# A helical minibinder against CopC

The target is the copper resistance protein CopC from Erythrobacteraceae.

Target sequence: MNKLFLSAALGAALFASAAAAQDHSAVVGNWDTVAETPMGNFAAGLSVGHGAEGYTVAMEDRVPADSPMPPMNATISDVAVDGNTVTFKRSLETPQGTMELHYTLTADGDHLAGEASSDFGGVPITGTRAQ

Starting binder: SPREIIELLKDIIKDLLREAFRARGEDERELEEVEEYYFKKIDGSADKSDPEEFIEPLRDVVRELRRHFSPYLYYEYRILFAMLFARLLRELQ

Structure prediction before any mutation:
Amino acid sequence: MNKLFLSAALGAALFASAAAAQDHSAVVGNWDTVAETPMGNFAAGLSVGHGAEGYTVAMEDRVPADSPMPPMNATISDVAVDGNTVTFKRSLETPQGTMELHYTLTADGDHLAGEASSDFGGVPITGTRAQ
Amino acid sequence: SPREIIELLKDIIKDLLREAFRARGEDERELEEVEEYYFKKIDGSADKSDPEEFIEPLRDVVRELRRHFSPYLYYEYRILFAMLFARLLRELQ
């Protein structure tokens, strides 16, 4: 009788430990990003989430306060995480068609680095973890 | 090459100006004059050997183009111009 109770307790502890050790990529979190370009800086907020349906990305461009700019008509797709690297596509709808940007961003502690690219070229992106 | 990137820049500017003038119903003769003005400024940039001096006039052209576009259209294309300029600087080095 006592030996059966000990076996059940060990089994439960192992499953709980495995569940607690589920992957949580360092790329997950909120980031303050900057793309430094010959036309100036493009600042954005980046949110990388990990939930039941996988990884998610949301991005919000930070437009200067004195600019009456409308919200960008953009969608995010093809989100993937491999190790501490997130990749995703950002599609911008324009009157002349869809412009696609491909992001590859790698986390190292509280630092984020990578690039955004398109058929027209690429720009480096850096970031720091936000609260 | 830098030459190819400059020609692509001109093609994009030409398309954007034509769309902007069409939307406002403006005269095609005026469009041709505005195109010639910007293309001359762009070509003048191509004479520079120093990368910073090469890119500065192009930056000015894109800033001036803002007066012909709606803020929404200009903002959408700012990222495109930024990528082209970054590529251009890389090829000049």
């Amino acid at each position: 009788m006592n030996k059966l109770f000990l076996s059940a307790a060990l089994g439960a502890a192992l499953f709980a430990s495995a569940a607690a050790a589920q992957d949580h990529s360092a790329v997950v979190g909120n980031w303050d990003t900057v793309a430094e370009t010959p036309m100036g800086n493009f600042a954005a907020g980046l949110s990388v989430g990990h939930g039941a349906e996988g990884y998610t990305v949301a991005m919000e461009d930070r437009v200067p306060a004195d600019s009456p700019m409308p919200p960008m008509n953009a969608t995010i797709s093809d989100v993937a995480v491999d190790g501490n690297t997130v990749t995703f596509k950002r599609s911008l709808e324009t009157p002349q068609g869809t412009m696609e940007l491909h992001y590859t961003l790698t986390a190292d502690g509280d630092h984020l680095a990578g690039e955004a690219s398109s058929d027209f070229g690429g720009v480096p992106i850096t970031g720091t973890r936000a609260q | 090459s830098p030459r190819e990137i400059i020609e692509l820049l001109k093609d994009i500017i030409k398309d954007l100006l034509r769309e902007a003038f069409r939307a406002r119903g403006e005269d095609e003769r005026e469009l041709e004059e505005v195109e010639e003005y910007y293309f001359k400024k762009i070509d003048g940039s191509a004479d520079k050997s120093d990368p910073e001096e090469f890119i500065e006039p192009l930056r000015d052209v894109v800033r001036e183009l803002r007066r012909h576009f709606s803020p929404y259209l200009y903002y959408e294309y700012r990222i495109l111009f930024a990528m082209l300029f970054a590529r251009l600087l890389r090829e000049l080095q």

All structures and changes in binding described here are computed predictions, not measurements.

## Helix 1, helix 3 and the middle of helix 4

Introduce Ile12 to Thr in the binder's first helix and what you get is a decline in predicted binding relative to the parent, the best design so far and at this point the starting one. Ile12 only grazes target Phe120, and the variant cannot be placed reliably on the target. So marginal a contact hardly explains the loss.

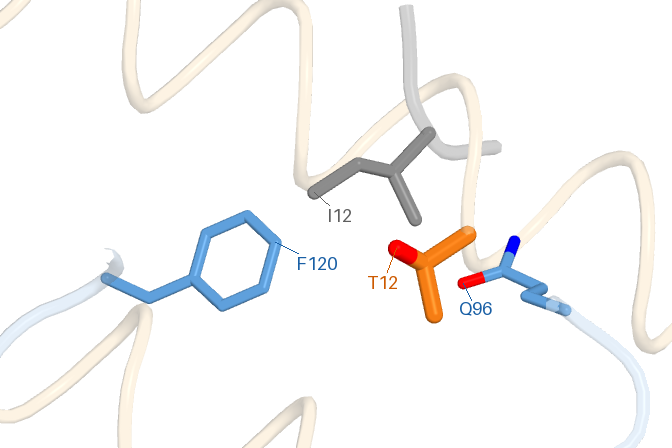
Ile12 to Thr near target Gln96 and Phe120, with the old side chain gray, the new one orange and target residues blue. The close-ups each come from a single predicted structure, whose polar contacts are dashed; the text follows the consensus of the predictions, so the two can differ.

The next variant combines Ile79 to Gln with Met83 to Tyr in helix 4, and its predicted binding is weaker than the parent's. Ile79 lies against target Phe42 and Met99, and Met83 against Leu101, Ala116, Ser117, Gly121 and Val123. No dependable pose emerges. Both replacements bring polar groups to a largely nonpolar surface, so either could be responsible.

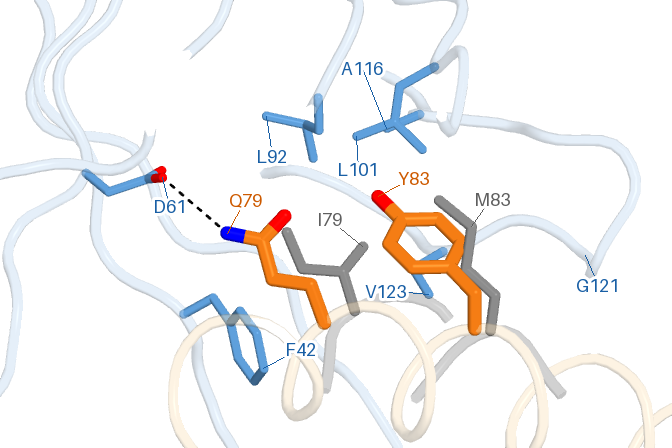
Ile79 to Gln and Met83 to Tyr, with target Phe42, Leu92, Leu101, Ala116 and Val123.

Arg66 to Val, in helix 3, is likely detrimental to binding. Arg66 has no lasting contact with the target and the variant's placement is uncertain, so the contacts offer no explanation.

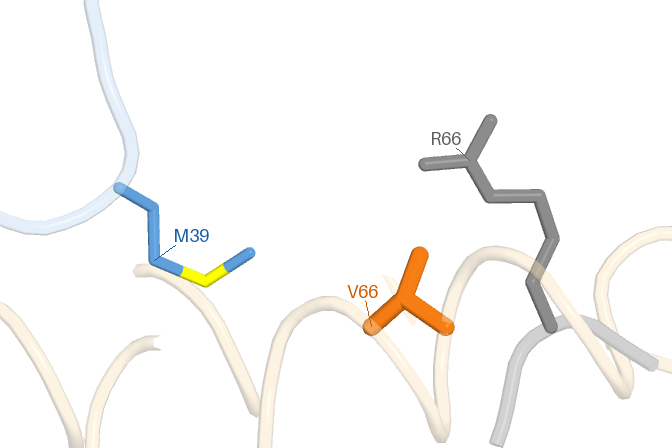
Arg66 to Val near target Met39, with the variant laid onto the parent's pose.

Make Ala82 to Val together with Met83 to Phe, and modelled binding falls. Binder Ala82 fits against target Thr37, Met39 and Phe42, next to the patch that Met83 covers. Both side chains grow, so crowding is possible, but this variant docks ambiguously and cannot separate their effects.

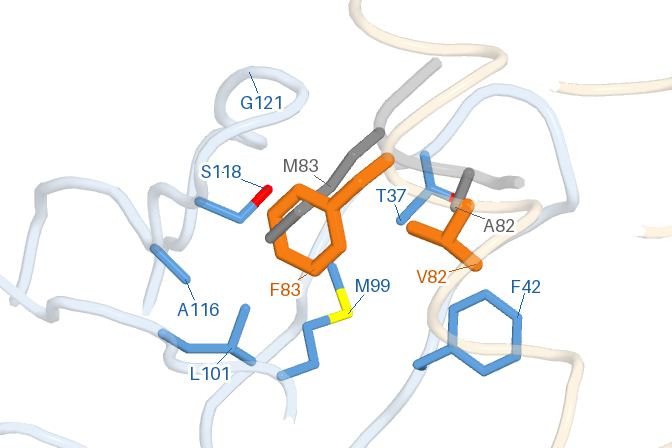
Ala82 to Val and Met83 to Phe, with target Thr37, Phe42, Met99, Leu101 and Ala116.

## The target's Phe120 and Pro38 loops

For Leu84 to Asp, computed binding is far weaker than the parent's. Binder Leu84 rests on target Phe120, and no convincing complex forms with the aspartate. A short, charged side chain presumably gives up that nonpolar contact and is costly to strip of water beside an aromatic ring.

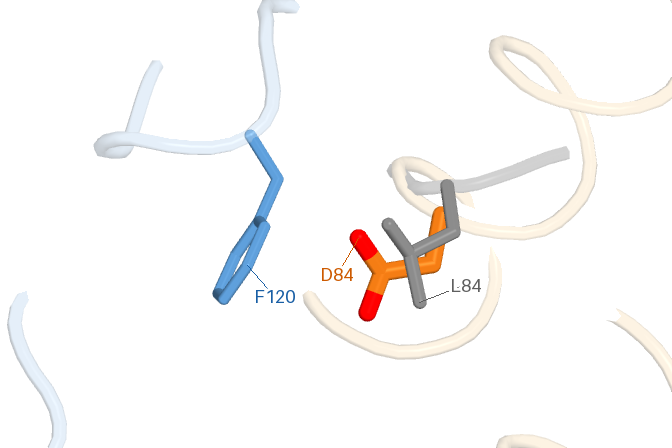
Leu84 to Asp beside target Phe120.

Arg87 to Leu, a turn further along helix 4, is expected to hurt binding. The arginine just brushes target Asp119, Phe120 and Gly121, and the leucine variant has no well-defined pose. A loose attraction to Asp119 may be lost, though the evidence is thin.

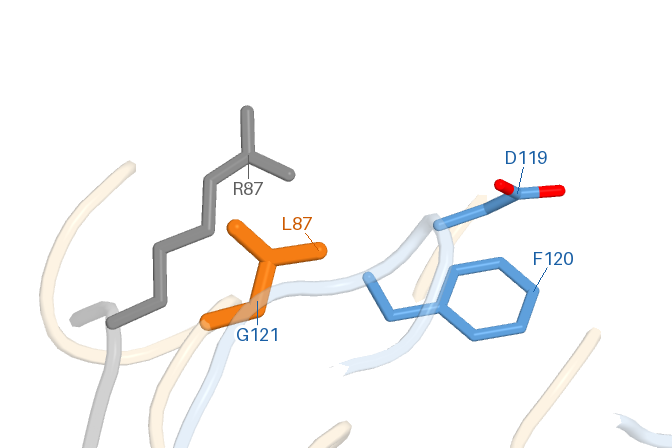
Arg87 to Leu near target Asp119, Phe120 and Gly121.

Change Phe85 to Arg and predicted binding drops. The binder's ring covers target Pro38 and Met39, which offer good nonpolar packing but no countercharge for an arginine. That mismatch may be why the variant finds no settled position.

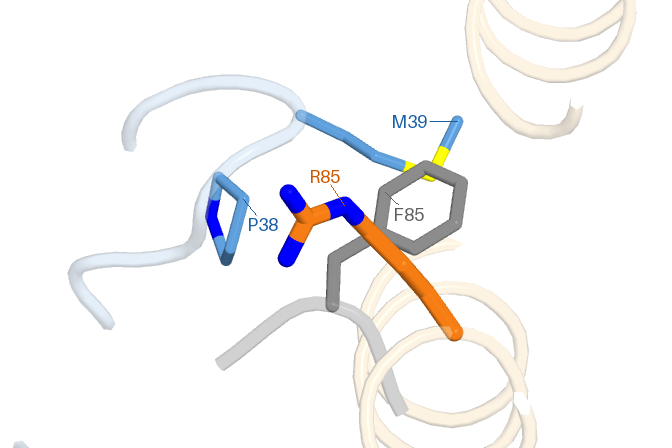
Phe85 to Arg beside target Pro38 and Met39.

The variant with Phe81 to Ile and Leu84 to Met is also modelled as binding more weakly than the parent. Binder Phe81 skims target Met39, while Leu84 meets Phe120. Both positions stay hydrophobic, yet the pose becomes uncertain, suggesting that shape matters at one or both. The starting design remains the parent.

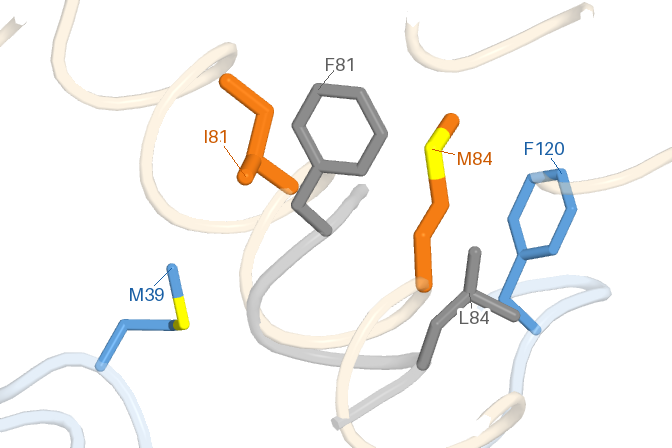
Phe81 to Ile and Leu84 to Met, with target Met39 and Phe120.

## The target's strands and their edges

Met83 to Phe, on its own, is likely to benefit binding greatly. The ring keeps the methionine's contacts with target Leu101, Ala116, Ser117 and Val123 and adds Met99, Ser118, Phe120 and Gly122. Nearby, binder Ile79 reaches target Leu92, Arg87 settles on Phe120, and binder Arg90 hydrogen-bonds to the Phe120 backbone, although Tyr77 leaves target Thr94.

A broad, rigid ring seems to fill this patch better than methionine does. The result also implicates Ala82 to Val in the earlier decline of that pair. This variant becomes the parent.

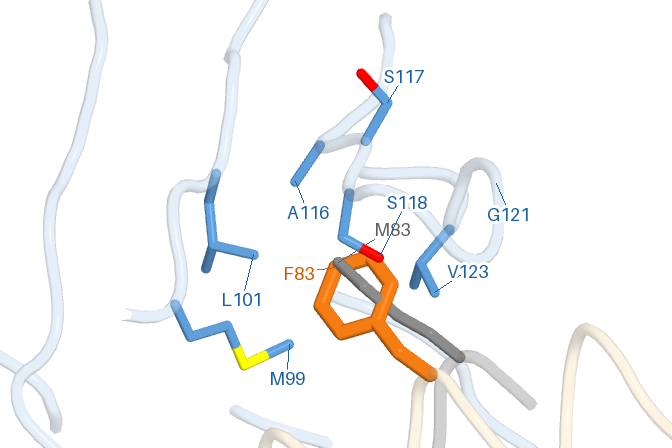
Met83 to Phe among target Met99, Leu101, Ala116, Ser117, Ser118 and Val123.

Introduce Ile79 to Glu and you get a steep decline in predicted binding. The isoleucine packs against target Phe42 and Leu92. The glutamate loses Phe42, lies against Leu92 and Met99, and comes close to the like charge of target Asp61. Binder Arg78 gains a salt bridge to Asp61, but that apparently cannot pay for an acid in these surroundings.

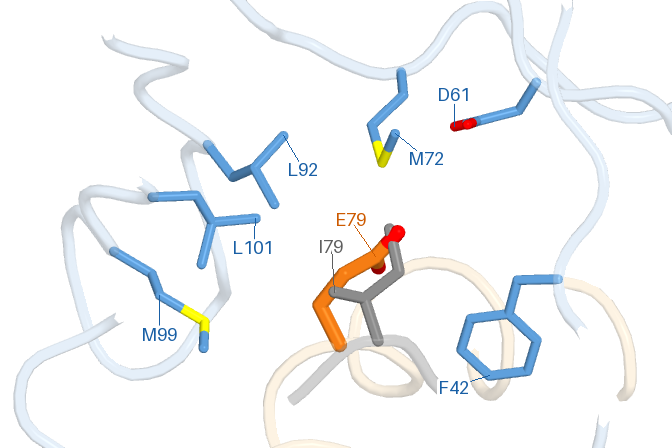
Ile79 to Glu among target Phe42, Asp61, Leu92 and Met99.

With Gly44 to Glu in helix 2 and Arg90 to Lys in helix 4, computed binding is much weaker than the parent's. Neither residue at position 44 holds a target contact. Binder Arg90 hydrogen-bonds to the backbone of target Phe120 and Gly122, and lysine, lacking the broad guanidinium group, keeps neither bond. Helix 1 also loses target Gln96. The lysine is the more obvious suspect, but an indirect effect of Glu44 cannot be excluded.

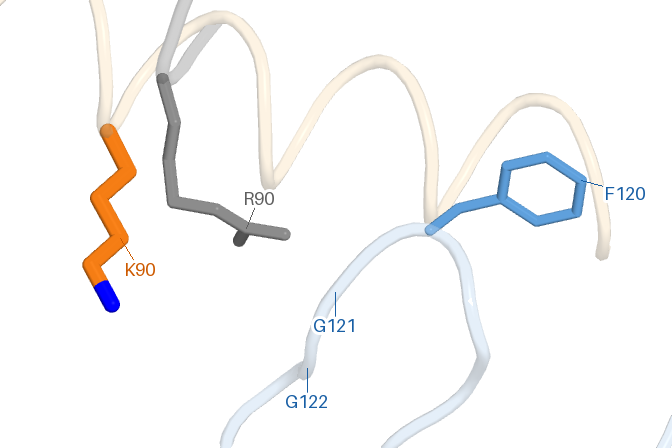
Arg90 to Lys beside target Phe120, Gly121 and Gly122.

Arg59 to Ile, paired with Leu80 to Met, is likely unfavorable for binding. In helix 3, isoleucine trades the arginine's hydrogen bond to the target Pro38 backbone for packing on Pro38 and Met39. Binder Met80 keeps target Met99 but lets go of Phe120, as does binder Arg90. Either replacement could account for the decline.

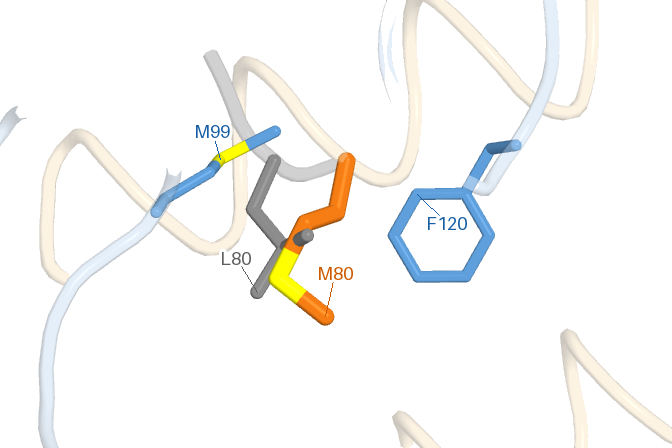
Leu80 to Met, with target Met99 and Phe120.

## Around target Met69 and Leu92

Combine Arg66 to Val with Arg78 to Leu and predicted binding improves markedly. Val66 now packs against target Met69, where the arginine made no steady contact. Leu78, in helix 4, keeps Arg78's contact with target Phe42 and adds Met39 and Met69. Binder Ser70 joins in, touching target Ser67 and Met69 and hydrogen-bonding to the Pro68 backbone, while Ala82 loses Met39.

Exchanging these charges for nonpolar side chains plausibly creates a hydrophobic seat for Met69. Val66 alone was unfavorable in the starting design and Leu78 is untested alone, so the credit belongs to the pair. This variant is the new parent.

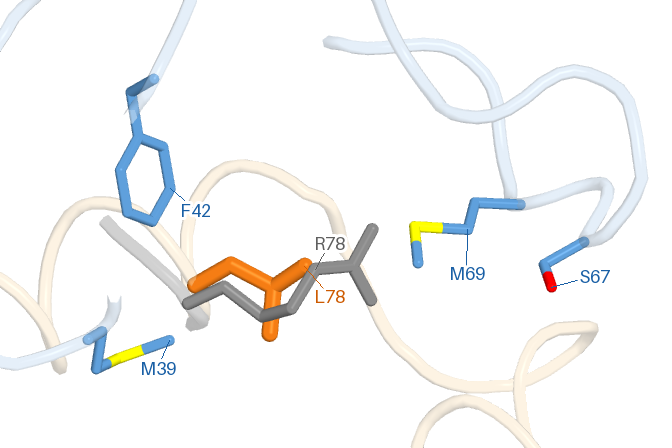
Arg78 to Leu among target Met39, Phe42, Ser67 and Met69.

The variant carrying Glu76 to Ser and Ile79 to Glu has far weaker modelled binding than this parent. Binder Glu76 lies along target Met72, Leu92 and Thr94 and hydrogen-bonds to the Asn73 backbone, whereas serine keeps only Met72. Glu79 leaves Phe42 for a salt bridge with target Arg90 and a hydrogen bond to Tyr103. These look attractive, but the binder shifts, losing its hydrogen bonds to target Gln96 and Pro38.

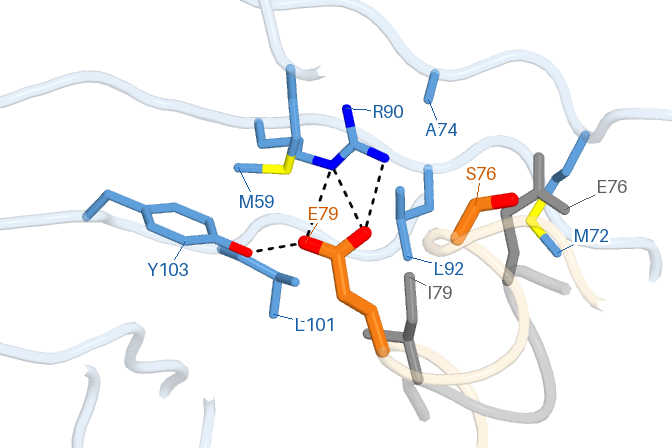
Glu76 to Ser and Ile79 to Glu, with target Met72, Arg90, Leu92, Leu101 and Tyr103.

Ile79 to Glu by itself, on the same parent, is expected to be severely detrimental. With the isoleucine gone from target Phe42 and Leu92, no trustworthy pose is found. The acid is therefore sufficient for a large predicted loss, with no change at position 76.

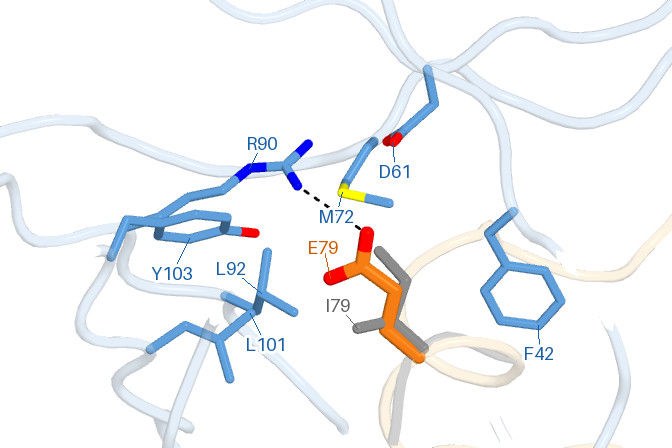
Ile79 to Glu near target Phe42, Asp61, Arg90 and Leu92.

## Binder helix 3 and the start of helix 4

Introduce Arg59 to Leu and computed binding falls sharply. Leucine packs on target Pro38 and Met39 but cannot donate the arginine's hydrogen bond to the Pro38 backbone. Further along, binder Val66 loses target Met69, and Ser70 loses Ser67 and Pro68. The arginine may help hold helix 3 where those contacts can form.

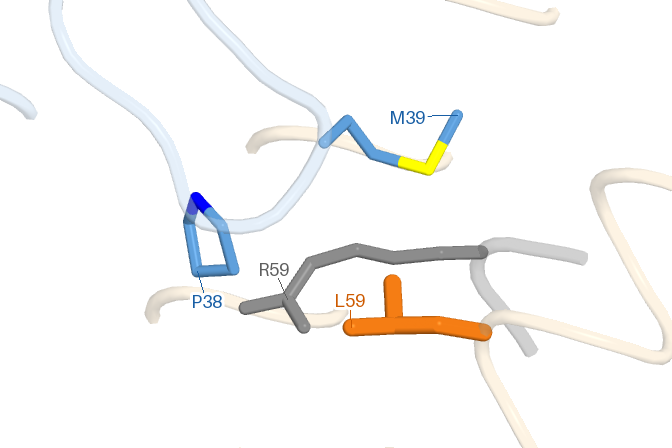
Arg59 to Leu beside target Pro38 and Met39.

When Arg59 to Leu and Ile79 to Glu come together, predicted binding is weaker than the parent's. Leu59 touches target Pro38 without the hydrogen bond, and Glu79 again pairs with target Arg90 and Tyr103. The binder moves, giving up its helix 1 contacts with Gln96 and that of Val66 with Met69. The decline is smaller than for either replacement alone, which the contacts do not clearly explain.

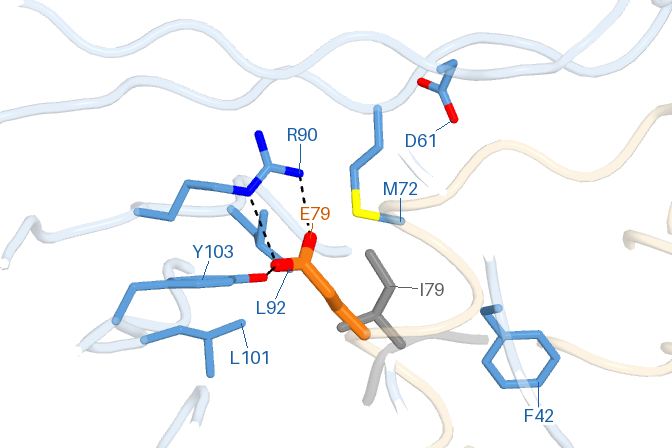
Ile79 to Glu in the variant that also carries Leu59, with target Phe42, Arg90, Leu92 and Tyr103.

Glu76 to Ser alone is likely about neutral for binding. Serine keeps target Met72, gives up Leu92 and Thr94, and hydrogen-bonds to the backbone of Glu93 instead of Asn73. Binder Ile79 gains Met72, while Val66 and Ser70 lose contacts with the Met69 loop. The changes seem to balance, and the parent is retained.

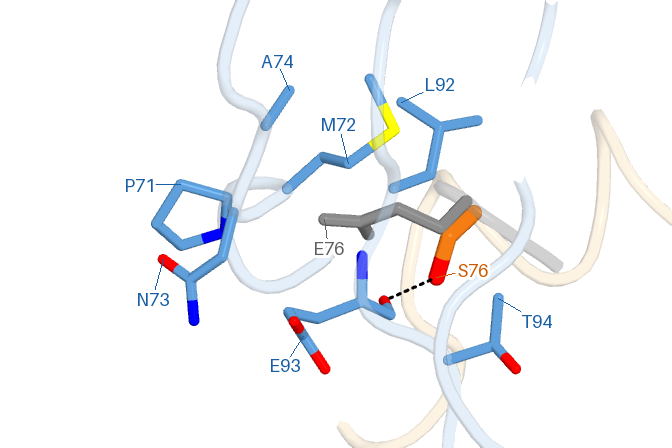
Glu76 to Ser among target Met72, Asn73, Leu92, Glu93 and Thr94.

## What CopC asks of a binder

The best design overall carries Arg66 to Val, Arg78 to Leu and Met83 to Phe. Its interface is confidently modelled, and it is predicted to bind far better than the starting design.

Final binder: SPREIIELLKDIIKDLLREAFRARGEDERELEEVEEYYFKKIDGSADKSDPEEFIEPLRDVVRELVRHFSPYLYYEYLILFAFLFARLLRELQ

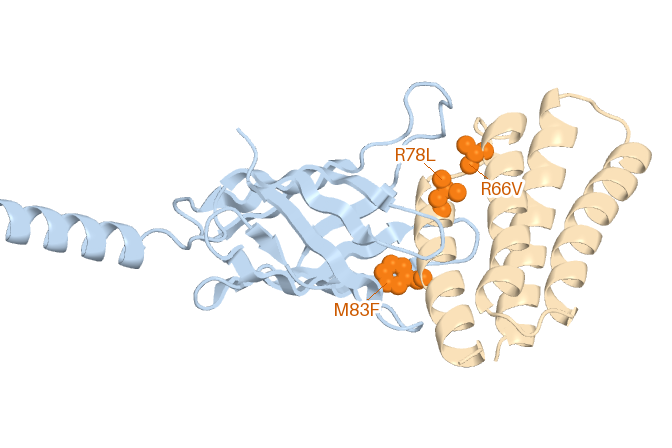
The final complex, with the target pale blue, the binder pale orange and side chains that differ from the start as orange spheres.

The predictions favor a nonpolar face on binder helix 4. Its best-supported feature is phenylalanine at 83, covering target Met99, Leu101, Ala116 and Val123. Around it, they favor isoleucine at 79 against Phe42 and Leu92, a small alanine at 82, leucine at 84 against Phe120, and phenylalanine at 85 over Pro38 and Met39. Binder Val66 and Leu78 together extend this surface to target Met69.

At the edges, the models favor keeping the binder's arginines: Arg59 bonded to the target Pro38 backbone, Arg87 against Phe120 and, less certainly, Arg90 bonded to the backbone of Phe120 and Gly122. Position 76 accepts either glutamate or serine.

The predictions argue against charge at binder positions 79, 84 and 85, even where Glu79 finds a salt bridge. They also disfavor valine at 82, and trading the Arg59 hydrogen bond for extra hydrophobic contact.